Client: The target is an archaeal DUF6782 domain-containing protein, possibly a single domain of it: MNSKERLKLSWKITNHINKKFCKNRLIIDKILFFNSIRKSKGCGVVHGFYDSNSKMIGIKNDISLIEQIETLCHELTHAYQHQIEKNNKLVHNKVGNKIFSKFMKSTEDILKISLSR

The starting minibinder is: MTVAEKKALLARMVRQFDPDGQIEKKLAGLPPRSRFAMETAIDVVLEALAEDADSDTLDEERSLWNHIARKLGFRDEDGRIKPEYAELARRQ

Modelled complex:
Amino acid sequence: MNSKERLKLSWKITNHINKKFCKNRLIIDKILFFNSIRKSKGCGVVHGFYDSNSKMIGIKNDISLIEQIETLCHELTHAYQHQIEKNNKLVHNKVGNKIFSKFMKSTEDILKISLSR
Amino acid sequence: MTVAEKKALLARMVRQFDPDGQIEKKLAGLPPRSRFAMETAIDVVLEALAEDADSDTLDEERSLWNHIARKLGFRDEDGRIKPEYAELARRQ
């Protein structure tokens, strides 16, 4: 899958989740794929990020496509918690895990694949 | 190209676009996560320019640069380069 196809796939997933779970109220302005040439000094970035100020999602280039899709769902969960639930905490609790699981399940359904959990 | 060589190349390219340090000044004012996100987005644009990418395939990187410029305050809400930064726009 080339970079144009991957970006198109990422927006397909994002738009689907936005429509199905967010009433199209989620704002994501950019999705980008980056190389790990910077150290994530004090910000804890591993496979991707969601930045609430710029409404950008970044996903690491040097991981598998399956891991990139999982990372996208993870960052969309953060965006949902920030923009829809109005919660500024990045939360890895029961509520966040439930939202993530819904996004993953729905993504599996539209892509007709099985995602690692 | 090594990580150190890429970092040096990117640093030189940023200085060419921003000899007055306006980008670095704006980045320094951001919270750490937002600074990382914006620096990473700038790296993506600069890597595409440095990799001898086909200019016909740079539309996404140009769009990303324009987004960065808006969020850093070089463009207004209509997407126009603010007058005080007109020289920076010509170097893009």
């Amino acid at each position: 899958m080339n970079s144009k196809e991957r970006l198109k796939l990422s927006w397909k997933i994002t738009n689907h989740i936005n429509k199905k779970f967010c009433k199209n109220r989620l704002i994501i302005d950019k999705i980008l794929f980056f190389n790990s040439i910077r150290k994530s000094k004090g910000c804890g970035v591993v496979h991707g990020f969601y930045d609430s100020n710029s409404k950008m999602i970044g996903i690491k280039n040097d991981i598998s496509l399956i891991e990139q899709i999982e990372t996208l769902c993870h960052e969309l969960t953060h965006a949902y918690q920030h923009q829809i639930e109005k919660n500024n905490k990045l939360v890895h609790n029961k509520v966040g895990n439930k939202i993530f699981s819904k996004f993953m399940k729905s993504t599996e359904d539209i892509l007709k694949i099985s995602l690692s959990r | 190209m090594t990580v150190a060589e890429k970092k040096a190349l990117l640093a030189r390219m940023v200085r060419q676009f921003d000899p007055d340090g306006q980008i670095e000044k704006k980045l320094a004012g951001l919270p750490p996560r937002s600074r990382f996100a914006m620096e990473t987005a700038i790296d993506v644009v600069l890597e595409a320019l440095a990799e001898d990418a086909d200019s016909d395939t740079l539309d996404e990187e140009r769009s990303l640069w324009n987004h960065i410029a808006r969020k850093l305050g070089f463009r207004d809400e209509d997407g126009r380069i603010k007058p005080e930064y007109a020289e920076l726009a010509r170097r893009q």

Consultant: All structures here, and all verdicts on whether binding rises, falls or holds, are computed rather than measured.

Client: The first trial puts alanine in place of the binder's Phe36 and glutamine in place of Glu39. What happens?

Consultant: The pair is a large predicted loss, with no reliable binding pose. Both sit in helix 3, where Phe36 rests against the target's Ser40, Cys43, Val45 and Phe49, and Glu39 forms a salt bridge with its Arg38. Alanine removes the ring and glutamine the charge, so either could be responsible.

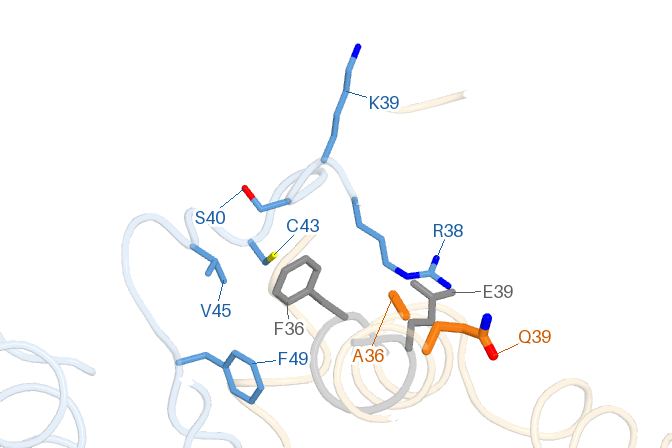
Alanine in place of Phe36 and glutamine in place of Glu39, overlaid on the parent pose, with old side chains gray, new ones orange and target residues, including Arg38 and Phe49, blue. Throughout, dashed lines are the polar contacts of just the one model drawn; a bond that most other predictions lack is treated as absent in the text.

Client: What about aspartate in place of Ser63, in helix 4?

Consultant: That is predicted to be harmful. Serine hydrogen-bonds to the target's Lys30, whereas aspartate only grazes it. An opposite charge looks attractive, but apparently cannot replace a well-placed hydroxyl.

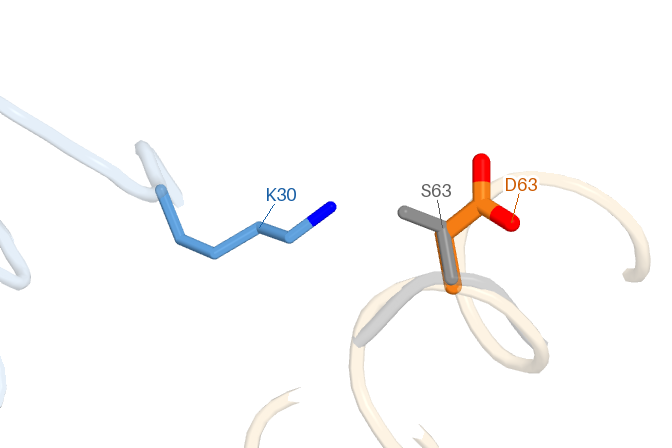
Aspartate in place of Ser63, beside target Lys30.

Client: And valine in place of Glu60, in the same helix?

Consultant: Predicted binding is sharply reduced, and the pose becomes uncertain. Glu60 lies against the target's Leu7. That contact alone hardly explains the drop, though valine's branching near the backbone may suit the helix poorly.

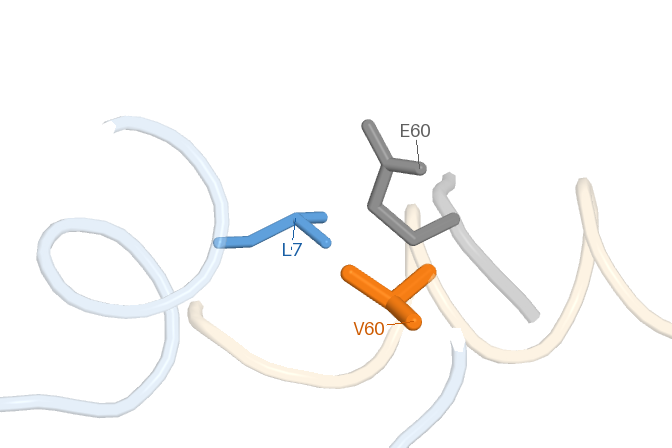
Valine in place of Glu60, near target Leu7.

Client: How does glutamine in place of Met38 fare?

Consultant: It is predicted to be very harmful, leaving no dependable pose. This helix 3 methionine only brushes the target's Ser54 and Met56, so the contacts say little. Perhaps a polar amide disturbs nonpolar packing around it.

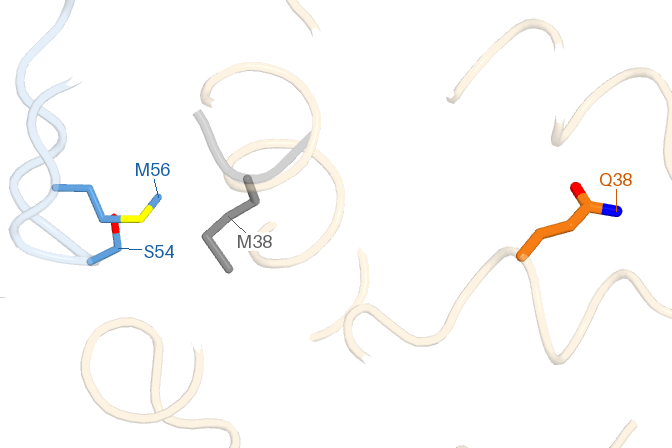
Glutamine in place of Met38, overlaid on the parent pose near target Ser54 and Met56.

Client: Next is serine in place of Ala37.

Consultant: The predicted loss is large, and the binder cannot be placed with confidence. Ala37 nestles against the target's Phe49 and Asp51. Serine adds just a hydroxyl, which suggests a snug site with little tolerance for extra size or polarity.

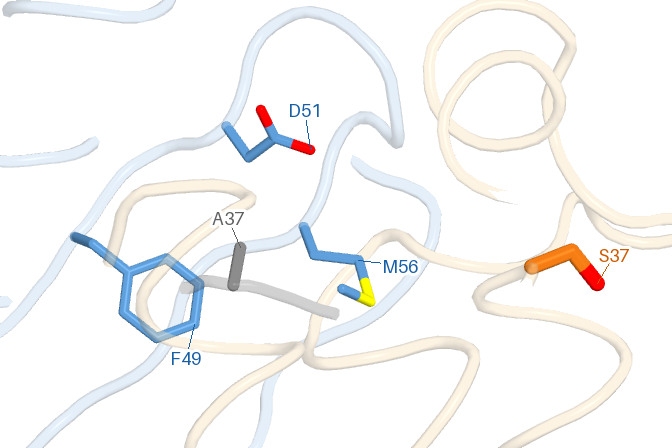
Serine in place of Ala37, overlaid on the parent pose by target Phe49, Asp51 and Met56.

Client: What does tryptophan in place of Ser34 do?

Consultant: Predicted binding is greatly reduced, without a trustworthy pose. Ser34, early in helix 3, hydrogen-bonds to the target's Asp51 and Asn53. A bulky ring probably cannot fit where that small hydroxyl reaches both.

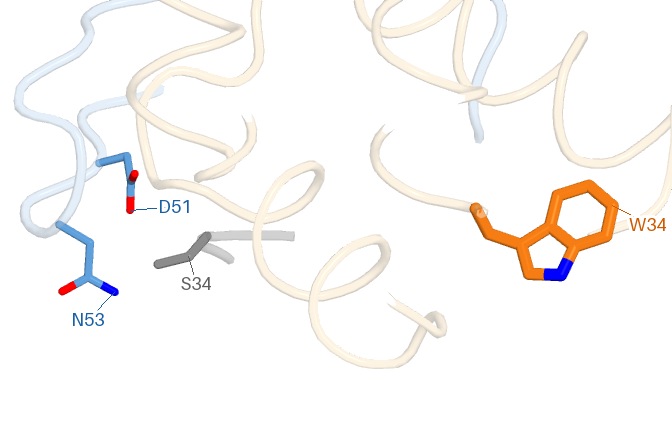
Tryptophan in place of Ser34, overlaid on the parent pose by target Asp51 and Asn53.

Client: Now two together: leucine in place of Lys6 and isoleucine in place of Thr40.

Consultant: The pair is predicted to be helpful and becomes the parent sequence. Position 6, in helix 1, makes no lasting target contact with either side chain. Isoleucine keeps threonine's contacts with the target's Phe34 and Phe49 and adds its Arg38. The binder's Phe36 also reaches Arg38, while contacts with the target's Cys43 and Ile37 are lost. A fully nonpolar side chain plausibly suits the two aromatic rings, but neither mutation is tried alone, so the credit stays with the pair.

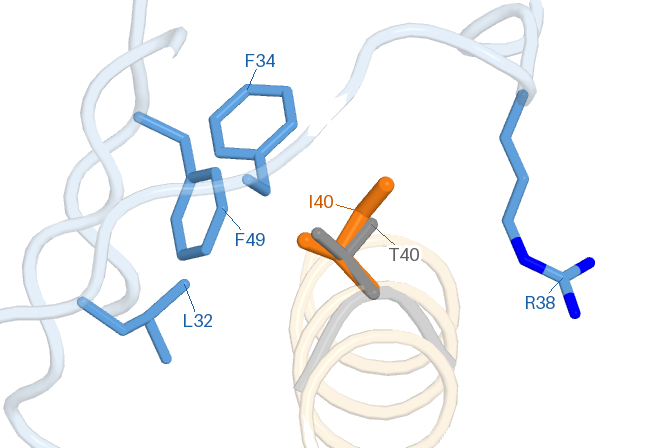
Isoleucine in place of Thr40, among target Leu32, Phe34, Arg38 and Phe49.

Client: On that parent sequence, what about serine in place of Glu47?

Consultant: A large predicted loss follows, with no settled pose. Glu47, further along helix 3, hydrogen-bonds to the target's Asn35 in the starting design but only skims it in this parent sequence. Serine may be too short, though so light a contact leaves the size of the loss unexplained.

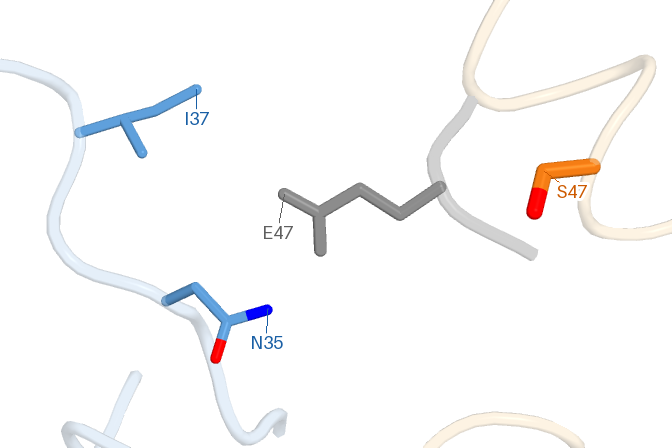
Serine in place of Glu47, overlaid on the parent pose near target Asn35 and Ile37.

Client: And alanine in place of Asp43, together with aspartate in place of Ser63?

Consultant: Together they are predicted to be very harmful. Alanine gives up Asp43's salt bridge with the target's Arg38, and aspartate again loses the hydrogen bond to its Lys30. The pose shifts, and the binder's Phe36 and Glu39 stop packing against Arg38. Aspartate at 63 alone costs less in the earlier background, which suggests that losing Asp43 adds to the damage.

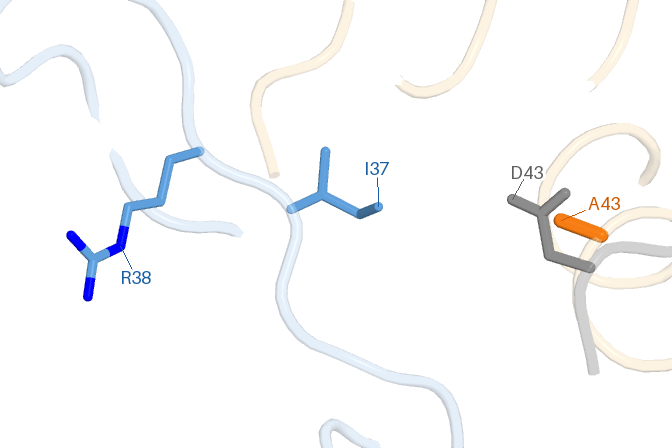
Alanine in place of Asp43, near target Ile37 and Arg38.

Client: What comes of arginine in place of Glu39?

Consultant: Predicted binding is much reduced. Glutamate pairs with the target's Arg38, while arginine finds no stable contact, probably because like charges repel. The binder's Phe36 also leaves the target's Lys39, and a new salt bridge from binder Lys71 to target Asp29 does not compensate.

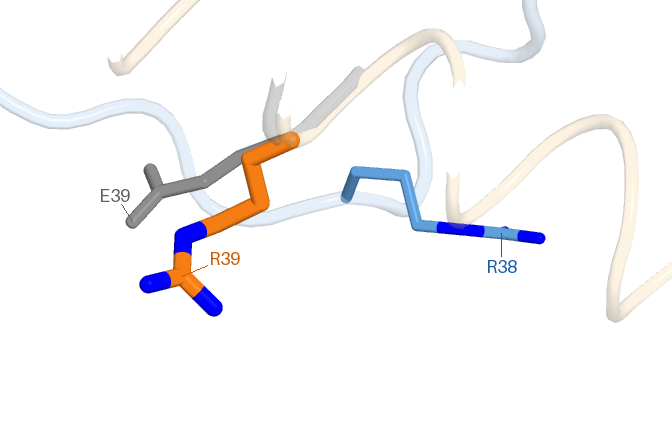
Arginine in place of Glu39, beside target Arg38.

Client: How about tryptophan in place of Ile40?

Consultant: It brings a large predicted loss and no credible pose. Isoleucine fits against the target's Phe34, Arg38 and Phe49. Tryptophan is also hydrophobic, but likely too big for the space between them.

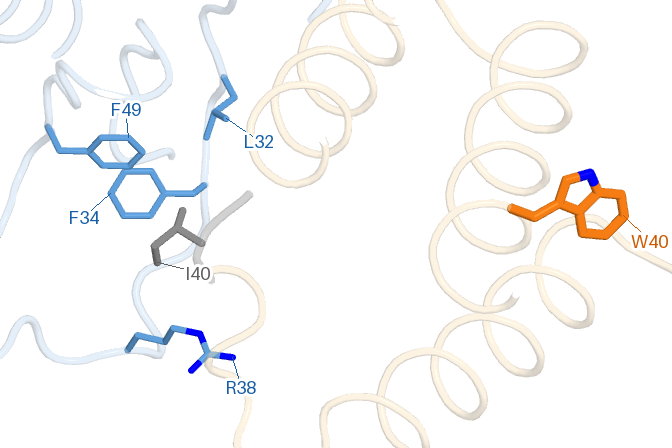
Tryptophan in place of Ile40, overlaid on the parent pose among target Phe34, Arg38 and Phe49.

Client: And leucine in place of Ala37?

Consultant: This mutation is predicted to be very harmful, with the pose left in doubt. Polar serine and nonpolar leucine both fare badly here, so the likeliest reading is that the target's Phe49 and Asp51 leave room for little beyond a methyl group.

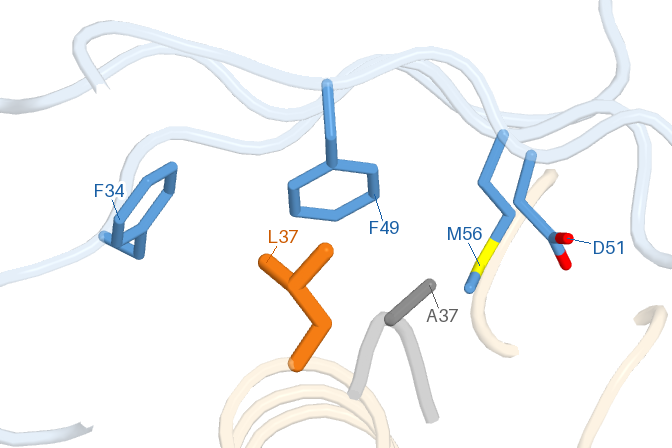
Leucine in place of Ala37, overlaid on the parent pose by target Phe34, Phe49, Asp51 and Met56.

Client: What happens with phenylalanine in place of His67, in helix 4?

Consultant: It is a predicted gain, and is carried into the parent sequence. Histidine lies against the target's Asp29, Lys30 and Met56 and hydrogen-bonds to its Ser54 backbone. Phenylalanine gives up that bond but packs against all four. The binder's Lys71 gains a salt bridge with Asp29, while its Glu60 leaves the target's Leu7. A larger, nonpolar ring probably suits the methionine and the lysine's carbon chain well enough to outweigh the lost bond.

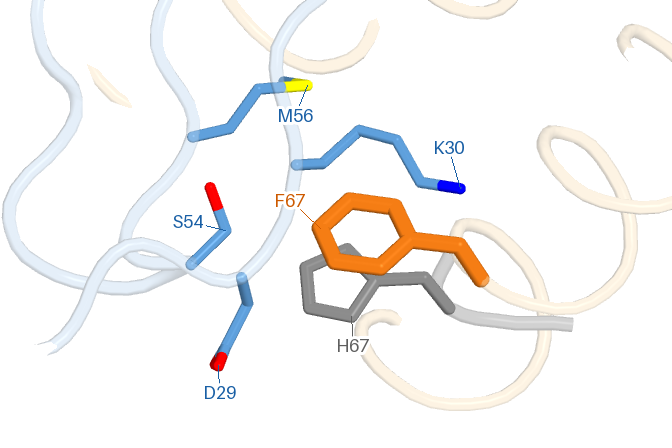
Phenylalanine in place of His67, among target Asp29, Lys30, Ser54 and Met56.

Client: From there, what about tyrosine in place of Ser34?

Consultant: Predicted binding is heavily reduced, and no convincing pose emerges. Tyrosine has a hydroxyl, but holds it far from the backbone, presumably unable to copy serine's bonds to the target's Asp51 and Asn53. As with tryptophan, bulk is the likely problem.

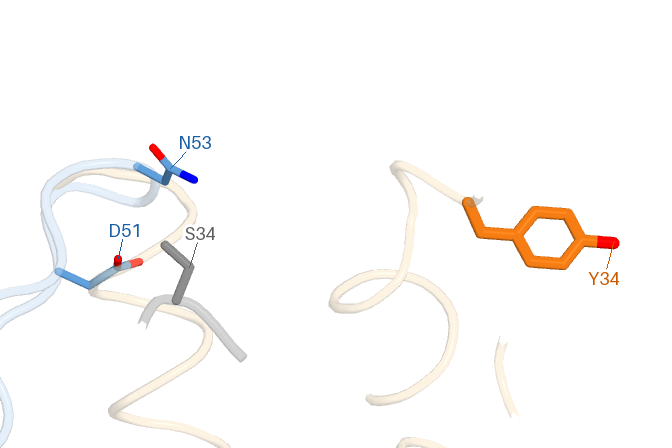
Tyrosine in place of Ser34, overlaid on the parent pose by target Asp51 and Asn53.

Client: And aspartate in place of Glu47?

Consultant: The predicted loss is large. In this parent sequence, glutamate hydrogen-bonds to the target's Asn35. Aspartate, one carbon shorter, holds no regular contact, and a salt bridge from binder Asp56 to target Lys4 also disappears. Alongside the serine result, this suggests that reach matters and charge alone is not enough.

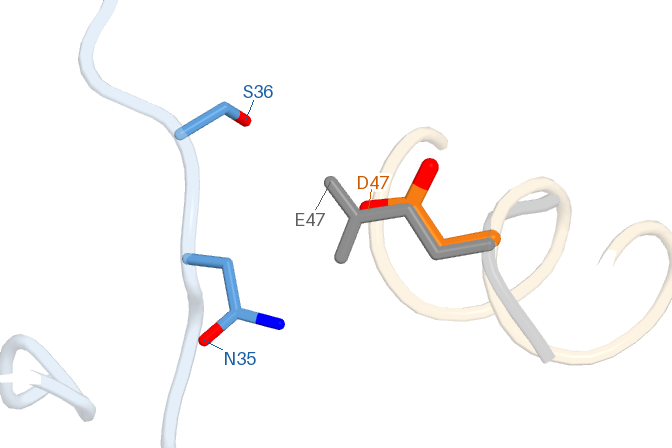
Aspartate in place of Glu47, near target Asn35 and Ser36.

Client: What about phenylalanine in place of Pro31, with aspartate in place of Glu60?

Consultant: The combination is predicted to be very harmful and yields no reliable pose. Pro31, in a loop, scarcely meets the target's Asn53, and Glu60 now has no persistent target contact, so the contacts do not explain it. Losing proline's rigidity or weakening helix 4 might alter the binder's own shape.

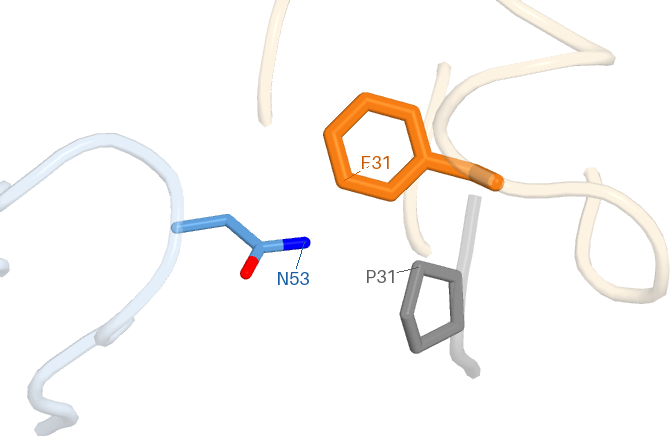
Phenylalanine in place of Pro31, overlaid on the parent pose near target Asn53.

Client: And valine in place of Ile40, with alanine in place of Val44?

Consultant: Predicted binding is greatly reduced. Valine at 40 keeps the target's Phe34 and Phe49 but no longer reaches its Arg38. Alanine at 44 touches the target's Leu32 instead of Phe34, and the binder's Leu64 loses Leu32. Shrinking both probably leaves this hydrophobic patch underfilled, though their shares cannot be separated.

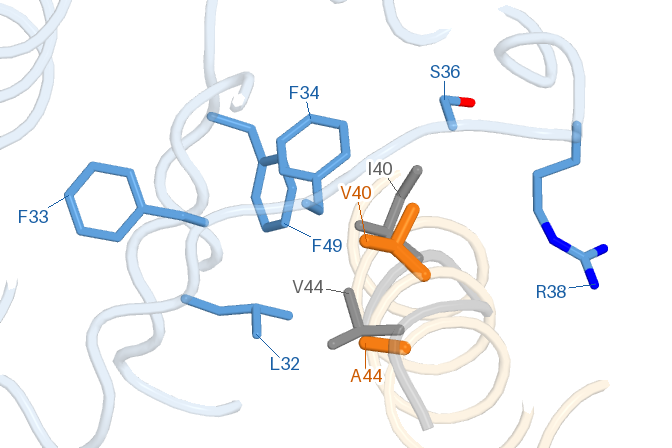
Valine in place of Ile40 and alanine in place of Val44, near target Leu32, Phe34, Arg38 and Phe49.

Client: Which design comes out best overall?

Consultant: The one carrying Leu6, Ile40 and Phe67, a large predicted gain over the start, with a confidently modelled interface: MTVAELKALLARMVRQFDPDGQIEKKLAGLPPRSRFAMEIAIDVVLEALAEDADSDTLDEERSLWNFIARKLGFRDEDGRIKPEYAELARRQ

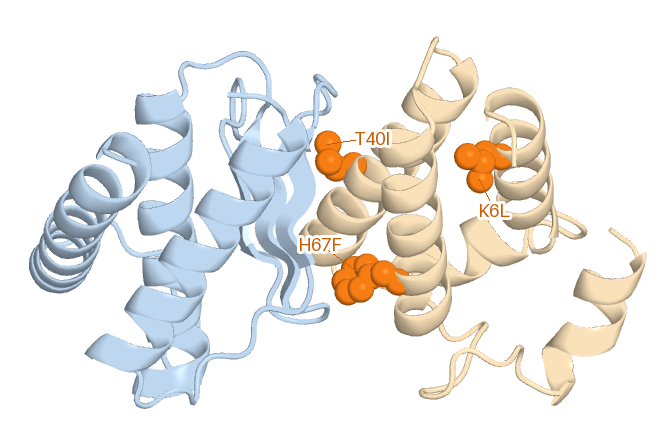
The final complex, with the target pale blue, the binder pale orange and side chains that differ from the start as orange spheres.

Client: So what does this target want from a binder?

Consultant: The predictions favor closely fitted nonpolar side chains from helices 3 and 4, laid across the target's strand residues Leu32, Phe34, Phe49 and Met56. On the binder, that means a ring at 36, alanine at 37, methionine at 38, medium-sized Ile40, Val44 and Leu64, and phenylalanine at 67, although the evidence for 36 and 44 comes from paired mutations and 64 is untested.

Around that patch, they favor acids at binder positions 39 and 43 for the target's Arg38, small serines at 34 for its Asp51 and Asn53 and at 63 for its Lys30, and a long glutamate at 47 for its Asn35. They disfavor bulk at 34 or 37, tryptophan at 40, shrinking 40 and 44 together, a positive charge at 39, shortening 47 and aspartate at 63. Binder Pro31 and Glu60 also seem best kept, despite touching the target so little.